# Editing a nanobody against an NAD(FAD)-dependent dehydrogenase

The target is an NAD(FAD)-dependent dehydrogenase from Bacillota, possibly just one domain of it. Its site combines a strand with a helical face, and the binder is a 121-residue nanobody. All structures and binding outcomes here are computational predictions, and none comes from an assay.

Target sequence: MTKERKLTCIVCPVGCGIKLTYDADRREILSVTGNQCKRGAAYAADEVFAPKRVLTTTVRVEDGFLPVVPVRTAQPIPKEKIWDALKELAALQIKAPVAYHQVICPDVAGTGVAVIAERPLPAETEEKAG

Starting nanobody: QVQLVESGGGSVQAGGSLRLSCAASGVTDNIDPMGWFRQAPGKQREFVAAIEVGDGTPYYADSVKGRFTITRDNAKNTMYLQMDSLKPEDTAVYYCNALWLDDEGGYHVYWGQGTQVTVSS

Folding the sequences together gives this model.
Amino acid sequence: MTKERKLTCIVCPVGCGIKLTYDADRREILSVTGNQCKRGAAYAADEVFAPKRVLTTTVRVEDGFLPVVPVRTAQPIPKEKIWDALKELAALQIKAPVAYHQVICPDVAGTGVAVIAERPLPAETEEKAG
Amino acid sequence: QVQLVESGGGSVQAGGSLRLSCAASGVTDNIDPMGWFRQAPGKQREFVAAIEVGDGTPYYADSVKGRFTITRDNAKNTMYLQMDSLKPEDTAVYYCNALWLDDEGGYHVYWGQGTQVTVSS
């Protein structure tokens, strides 16, 4: 089945508006227009047939100033791995303090991509009982 | 951008049933999928169930298959978890979540605040 899709190329600063037509059943690109270079055409094909996404979530932190820290995948991971990555990260509990860009998981969902902390999180100092 | 509010938690005897709701509000157009996790005291937060918003395909953890049913009302932006044949080990705080796809192709996970489920023997 022939389908049409519009994308903004993010490969370079030009930011080309790309229009592509593809055969979804054969997984084949039929036409690409609007790209300024061949890398834009390759980007469009990857987005349609092998989409990758950054995953941003929180991970539970023991003894932290806050109970969770924001984390993200250091690079985009395959879209079909997003849920597996979420399941893995949702189960984690790490201990404060957490450093900026600390590696939380070095190989999330078997992708070879690390998950890193987006912010530091200091350990909670003891609070006086009231 | 997205708020999730759980309701329907409570106390029930073993063998009983509860129905949890998760209402989504805010910028909900790009949510897919939604799901439930739970966390018992002293344990890791674990996956319970998820549903694809587009076609309604459900997924379940092995520990709840056949006892729990996840559904979604697209018009109300509300997800439900019907929990039957409840066991004491189902006692936990239940959290709903949703994945929101941004304009740059990244997924952001939103979590609810949780609702307590207590199953007495």

Numbering runs sequentially along each chain, without an antibody numbering scheme. At the start, the binder's CDR3 pairs with the target strand through backbone hydrogen bonds, from Tyr107 to target Val54 and Thr56 and from Val109 to target Thr56. Binder Pro33, Phe37, Phe47, Ala50 and Leu99 surround Trp83 on the target helix.

Each step edits the parent sequence, meaning the best design so far. Edited residues always belong to the binder.

## 1. Asn97Asp and Tyr107Ser

In CDR3, Asn97 grazes target Trp83 and Leu86, while the Tyr107 side chain rests against target Arg53 and Ile82. The pair is flagged for a large predicted affinity loss.

No reliable pose emerges. A charge beside hydrophobic residues could be costly, as could losing the ring, and this step cannot separate the two.

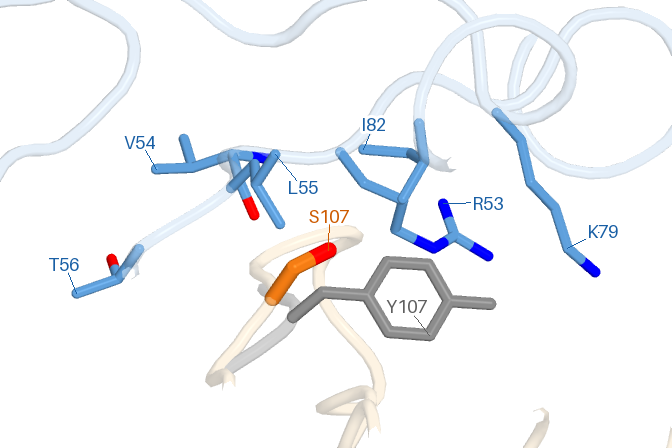
Tyr107Ser, overlaid on the parent pose near target Arg53 and Ile82, with the old side chain gray, the new one orange and target residues blue. Throughout, dashed lines are the polar contacts of just the one model drawn; only those that persist from model to model count as bonds in the text.

## 2. Tyr107Phe and Val109Ile

Both residues pair with the target strand, and Val109 also contacts target Thr57 and Leu86. If these edits were made, binding would probably be severely compromised.

The complex cannot be modelled with confidence. Removing a hydroxyl and adding a methylene are modest changes, so the fit may be tight around at least one position.

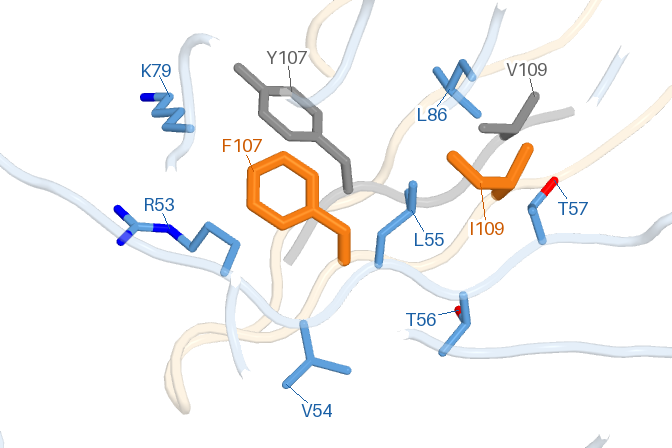
Tyr107Phe and Val109Ile beside target Arg53, Thr56, Thr57 and Leu86.

## 3. His108Phe

His108, in CDR3, lies against target Thr56. Under this variant, interaction with the target is predicted to be favoured, and it becomes the parent sequence.

Phe108 touches the same residue. A less polar ring may suit the threonine's methyl group, although the unchanged contact leaves the cause uncertain.

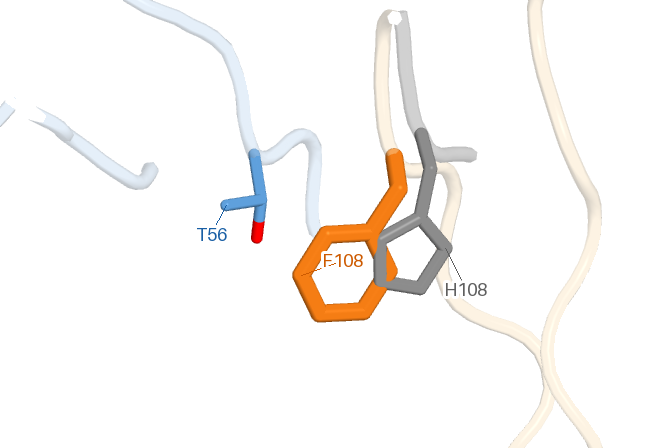
His108Phe next to target Thr56.

## 4. Phe108Thr and Val109Ala

Phe108 covers target Thr56, and the Val109 side chain meets target Thr57 and Leu86. Against the parent sequence, this variant ties on predicted affinity and is not kept.

Thr108 only brushes Thr56. Ala109 loses Leu86 but retains the Thr57 contact and the backbone bond to Thr56. Strand pairing may matter more than bulk here, unless the edits offset each other.

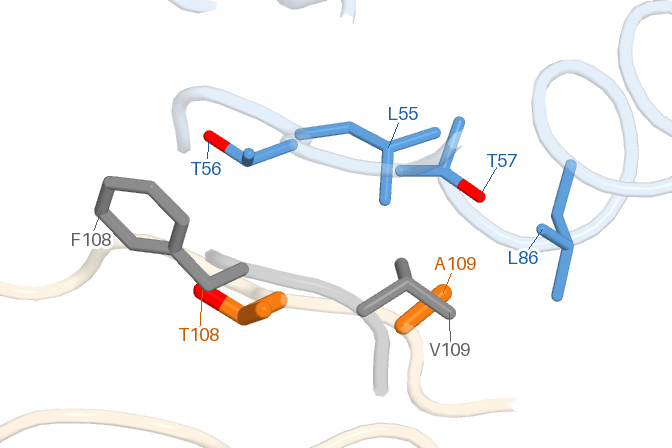
Phe108Thr and Val109Ala near target Thr56, Thr57 and Leu86.

## 5. Leu101Glu

Leu101, in CDR3, makes only glancing contact with target Arg53. With glutamate there, predicted binding is down relative to the parent sequence.

Glu101 forms salt bridges with target Arg53 and Lys79, while binder Gly105 trades its hydrogen bond to Arg53 for one to target Val54. The contacts do not explain the loss, though surface salt bridges often fail to repay the cost of shedding water.

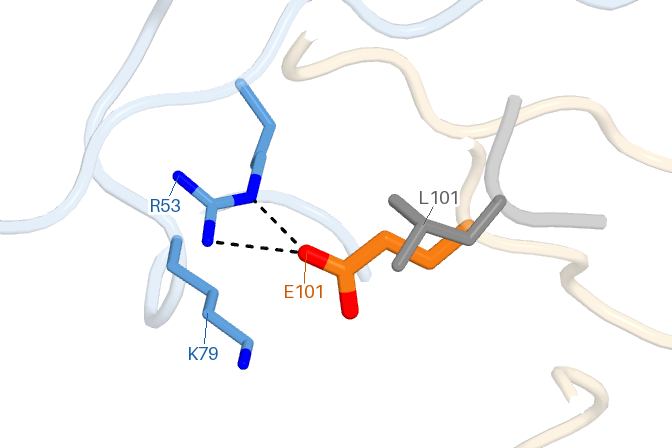
Leu101Glu with target Arg53 and Lys79.

## 6. Leu99Phe and Tyr107Gln

Leu99, in CDR3, leans on target Trp83, and Tyr107 on target Arg53 and Ile82. These edits raise a flag for a large predicted drop in affinity.

Phe99 reaches target Ile82, Trp83 and Leu86. Gln107 keeps the tyrosine's contacts and adds target Leu55. Broader contact need not mean better fit: the phenyl ring may crowd the helix, or glutamine may replace tyrosine poorly.

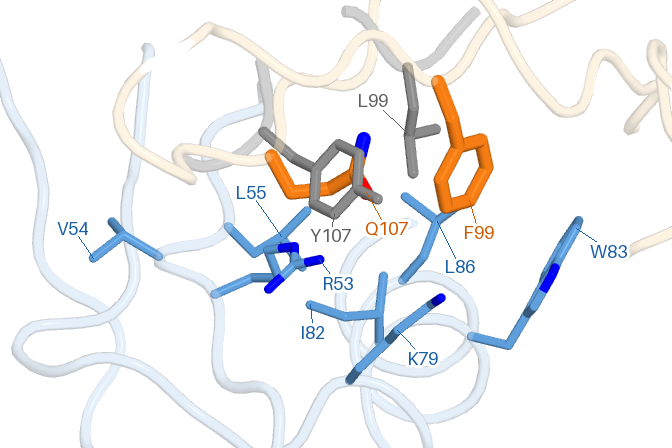
Leu99Phe and Tyr107Gln among target Arg53, Leu55, Ile82, Trp83 and Leu86.

## 7. Gly106Phe

Gly106, in CDR3, just skims target Val54. If this edit were made, binding would probably be about unchanged, so the parent sequence stays.

Phe106 settles against Val54, and binder Gly105 shifts its hydrogen bond from target Arg53 to Val54. There seems to be room for a ring, but little reward for it.

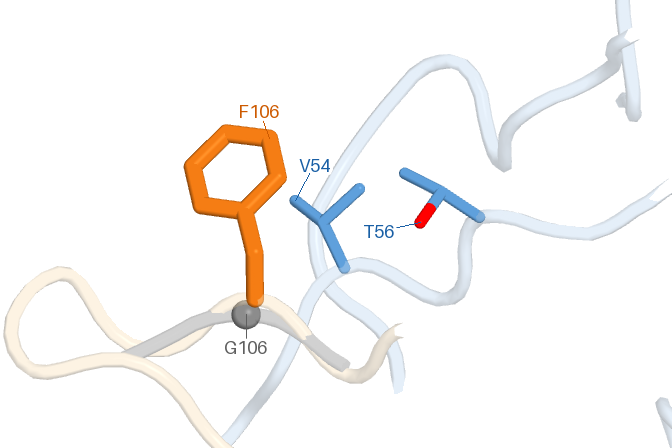
Gly106Phe beside target Val54 and Thr56.

## 8. Leu99Ile and Gly105Asp

Leu99 contacts target Trp83, and the backbone of Gly105, in CDR3, hydrogen-bonds to target Arg53. Under this variant, interaction is expected to be strongly disfavoured.

Ile99 meets target Leu86 instead of Trp83, while Asp105 loses the hydrogen bond and only grazes target Val54. Altered branching at 99 or lost glycine flexibility at 105 could be responsible.

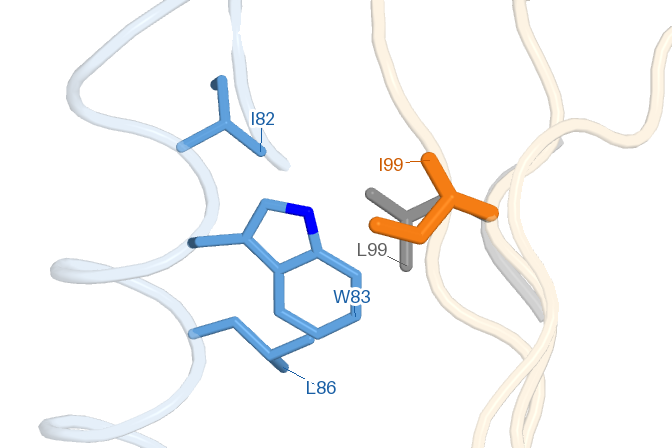
Leu99Ile near target Ile82, Trp83 and Leu86.

## 9. Gly105Leu and Tyr107Gln

Gly105 and Tyr107 both engage target Arg53, through backbone and side chain respectively. Against the parent sequence, the variant loses heavily on predicted affinity.

It has no dependable pose. Both variants carrying Gln107 fare badly, which casts suspicion on it, but each includes another edit.

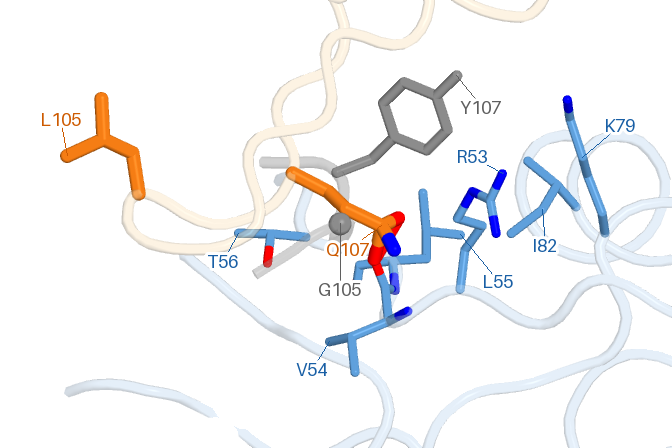
Gly105Leu and Tyr107Gln along target Arg53 to Thr56.

## 10. Leu101Gln and Gly105Asp

Leu101 brushes target Arg53, to which Gly105 hydrogen-bonds. With both replaced, computed binding falls below that of the parent sequence.

Gln101 lightly touches target Arg53 and Lys79, and Asp105 again gives up the bond. The loss is milder than in step 8, hinting that Ile99 contributes to the larger drop there.

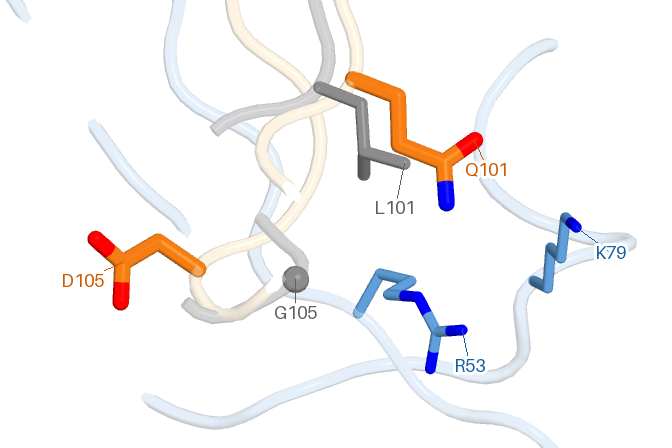
Leu101Gln and Gly105Asp near target Arg53 and Lys79.

## 11. Pro33Trp and Leu99Phe

Pro33, in CDR1, and Leu99 both sit against target Trp83. The flag on this pair is a probable large affinity loss.

The binder cannot be placed reliably. Two larger aromatic side chains plausibly overfill the space that Trp83 needs, though their separate effects are unknown.

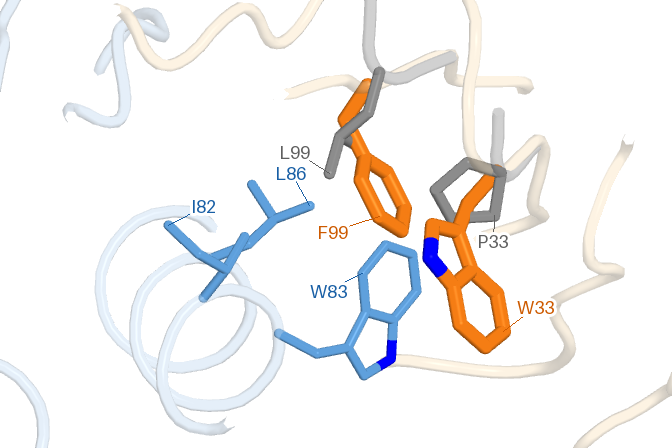
Pro33Trp and Leu99Phe, overlaid on the parent pose by target Ile82, Trp83 and Leu86.

## 12. Tyr107Ala

Tyr107 contacts target Arg53 and Ile82 and pairs with target Val54 and Thr56. If it became alanine, binding would probably be compromised.

Ala107 keeps the backbone bonds and touches target Arg53 and Leu55, but no longer reaches Ile82. Binder Leu99 also moves from target Trp83 to Ile82. This single edit suggests that the tyrosine side chain helps tie the target's strand and helix into one binding surface.

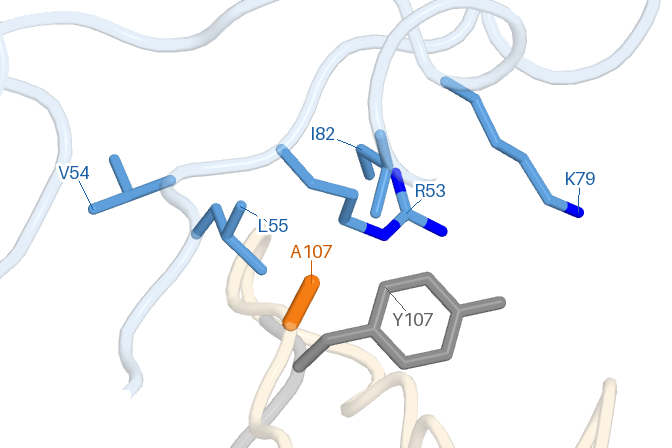
Tyr107Ala with target Arg53, Leu55 and Ile82.

## 13. Pro33Gly and Val109Trp

Pro33 adjoins target Trp83, and Val109 lies between target Thr57 and Leu86. Under these edits, interaction is predicted to be sharply disfavoured.

No trustworthy pose is found. Tryptophan may be too large for valine's space, and glycine may loosen CDR1.

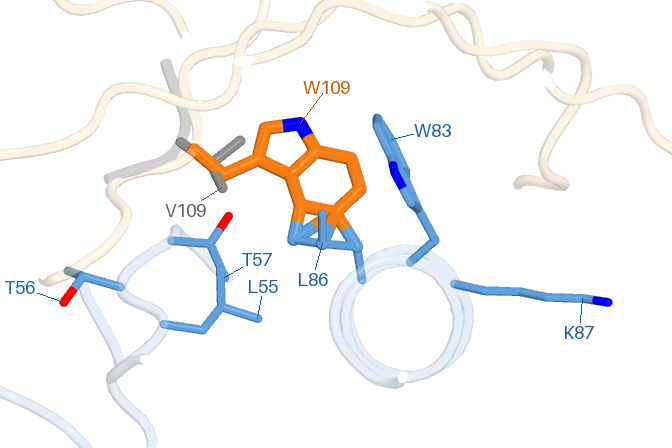
Val109Trp near target Thr57, Trp83 and Leu86.

## 14. Leu99Arg

Leu99 offers a nonpolar surface to target Trp83. Against the parent sequence, the arginine variant loses by a wide margin on predicted affinity.

Its placement is uncertain. Arginine can stack on tryptophan, but here its length and charge probably fit poorly beside target Ile82 and Leu86.

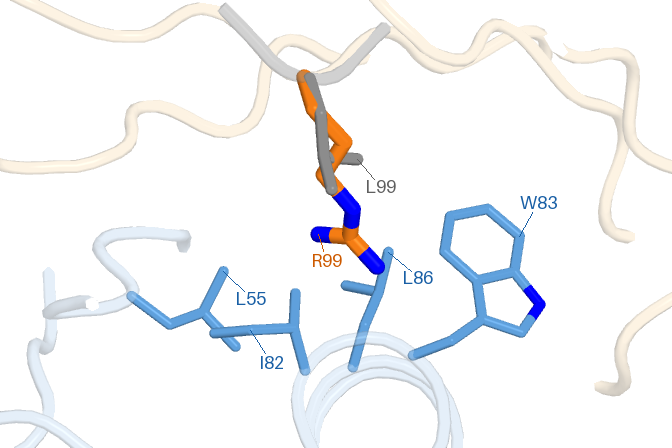
Leu99Arg, overlaid on the parent pose among target Leu55, Ile82, Trp83 and Leu86.

## 15. Gly106Phe and Val109Leu

Gly106 skims target Val54, and Val109 contacts target Thr57 and Leu86. With both edits, predicted binding is far below that of the parent sequence.

No convincing complex forms in the model. Gly106Phe alone is neutral, so Leu109 is the likelier cause. Together with the isoleucine and tryptophan variants, this suggests little room beyond valine.

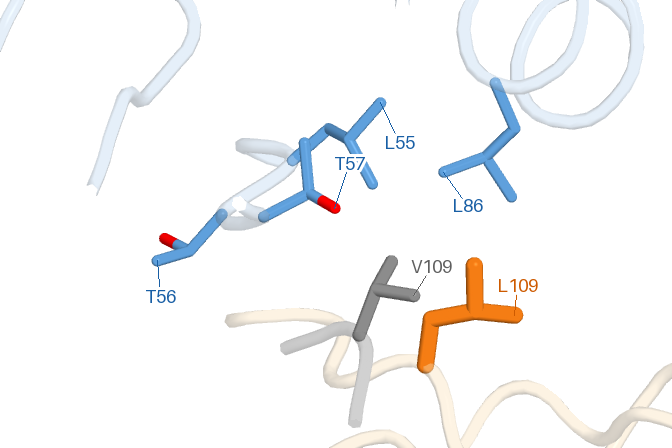
Val109Leu beside target Leu55, Thr56, Thr57 and Leu86.

## 16. Tyr107Asp

Tyr107 spans target Arg53 and Ile82. This edit is flagged for a steep predicted fall in affinity.

The pose becomes unreliable, despite the nearby positive Arg53. Aspartate fares worse than alanine, perhaps because it both removes the ring and puts a charge near hydrophobic Ile82. It also tends to disfavour strand conformations.

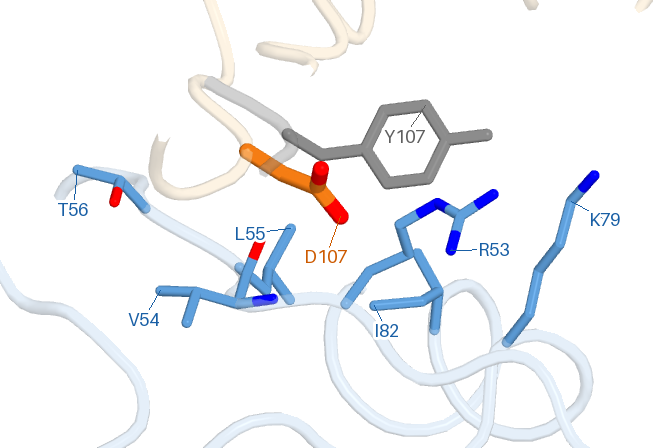
Tyr107Asp, overlaid on the parent pose near target Arg53, Lys79 and Ile82.

## 17. Leu99Ile

Leu99, which contacts target Trp83, is swapped for its isomer. If this edit were made, binding would probably be badly compromised.

No confident placement results. The edit is enough alone to produce a loss like that in step 8. With size and polarity essentially unchanged, branching close to the backbone is the likely problem.

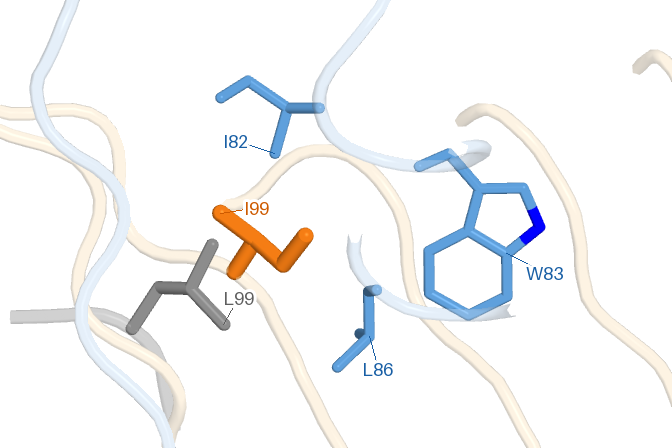
Leu99Ile facing target Ile82, Trp83 and Leu86.

## 18. Met34Glu and Leu99Ser

Met34, in CDR1, has no consistent target contact, while Leu99 rests on target Trp83. Under this variant, interaction is predicted to be favoured, and it becomes the parent sequence.

Glu34 now lies against Trp83, while Ser99 and binder Pro33 make no lasting contact with it. Binder Arg45 gains contact with target Arg60, Tyr107 gains target Leu55, and Gly105 bonds to target Val54 instead of Arg53. A small residue at 99 may let the binder resettle around Trp83, but neither edit is tested alone, so the credit belongs to the pair.

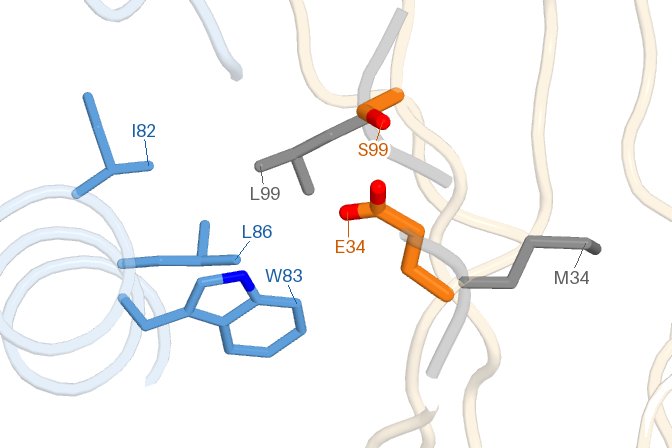
Met34Glu and Leu99Ser near target Ile82, Trp83 and Leu86.

## The resulting design

The best design carries Met34Glu, Leu99Ser and His108Phe. Its predicted binding is far better than that of the start, with moderate confidence in the modelled interface.

Final nanobody: QVQLVESGGGSVQAGGSLRLSCAASGVTDNIDPEGWFRQAPGKQREFVAAIEVGDGTPYYADSVKGRFTITRDNAKNTMYLQMDSLKPEDTAVYYCNASWLDDEGGYFVYWGQGTQVTVSS

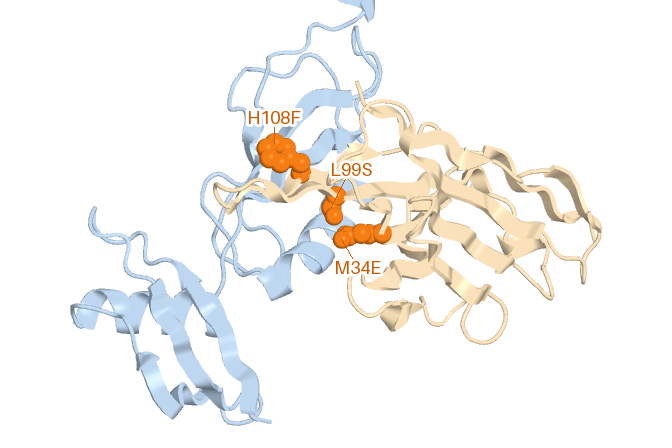
The final complex, with the target pale blue, the binder pale orange and side chains that differ from the start as orange spheres.

## What this target wants from a binder

The predictions favour a CDR3 that pairs with the target strand, with binder positions 105, 107 and 109 making backbone bonds to target Val54, Thr56 and Thr57. They favour tyrosine at 107, reaching target Arg53, Leu55 and Ile82, and a side chain no larger than valine at 109. Phenylalanine is preferred to histidine at 108, although threonine paired with Ala109 does about as well. Position 106 tolerates glycine or phenylalanine. Glycine remains the safest choice at 105, though its replacements are only tested in pairs.

On the target helix, the models enclose Trp83 with binder Glu34, Phe37, Phe47 and Ala50, and favour Glu34 together with a small Ser99. Binder Phe37 and Trp111 cover target Leu86 and Ala90, while Gln39, Gln44 and Arg45 meet target Arg60, Ala90 and Ala91. These framework contacts are never varied, so their importance is inferred from the structure alone.

The predictions argue against isoleucine, arginine and probably phenylalanine at binder position 99, extra bulk at 109, and acidic residues at 101 or 107, even with the target's positive charges close by.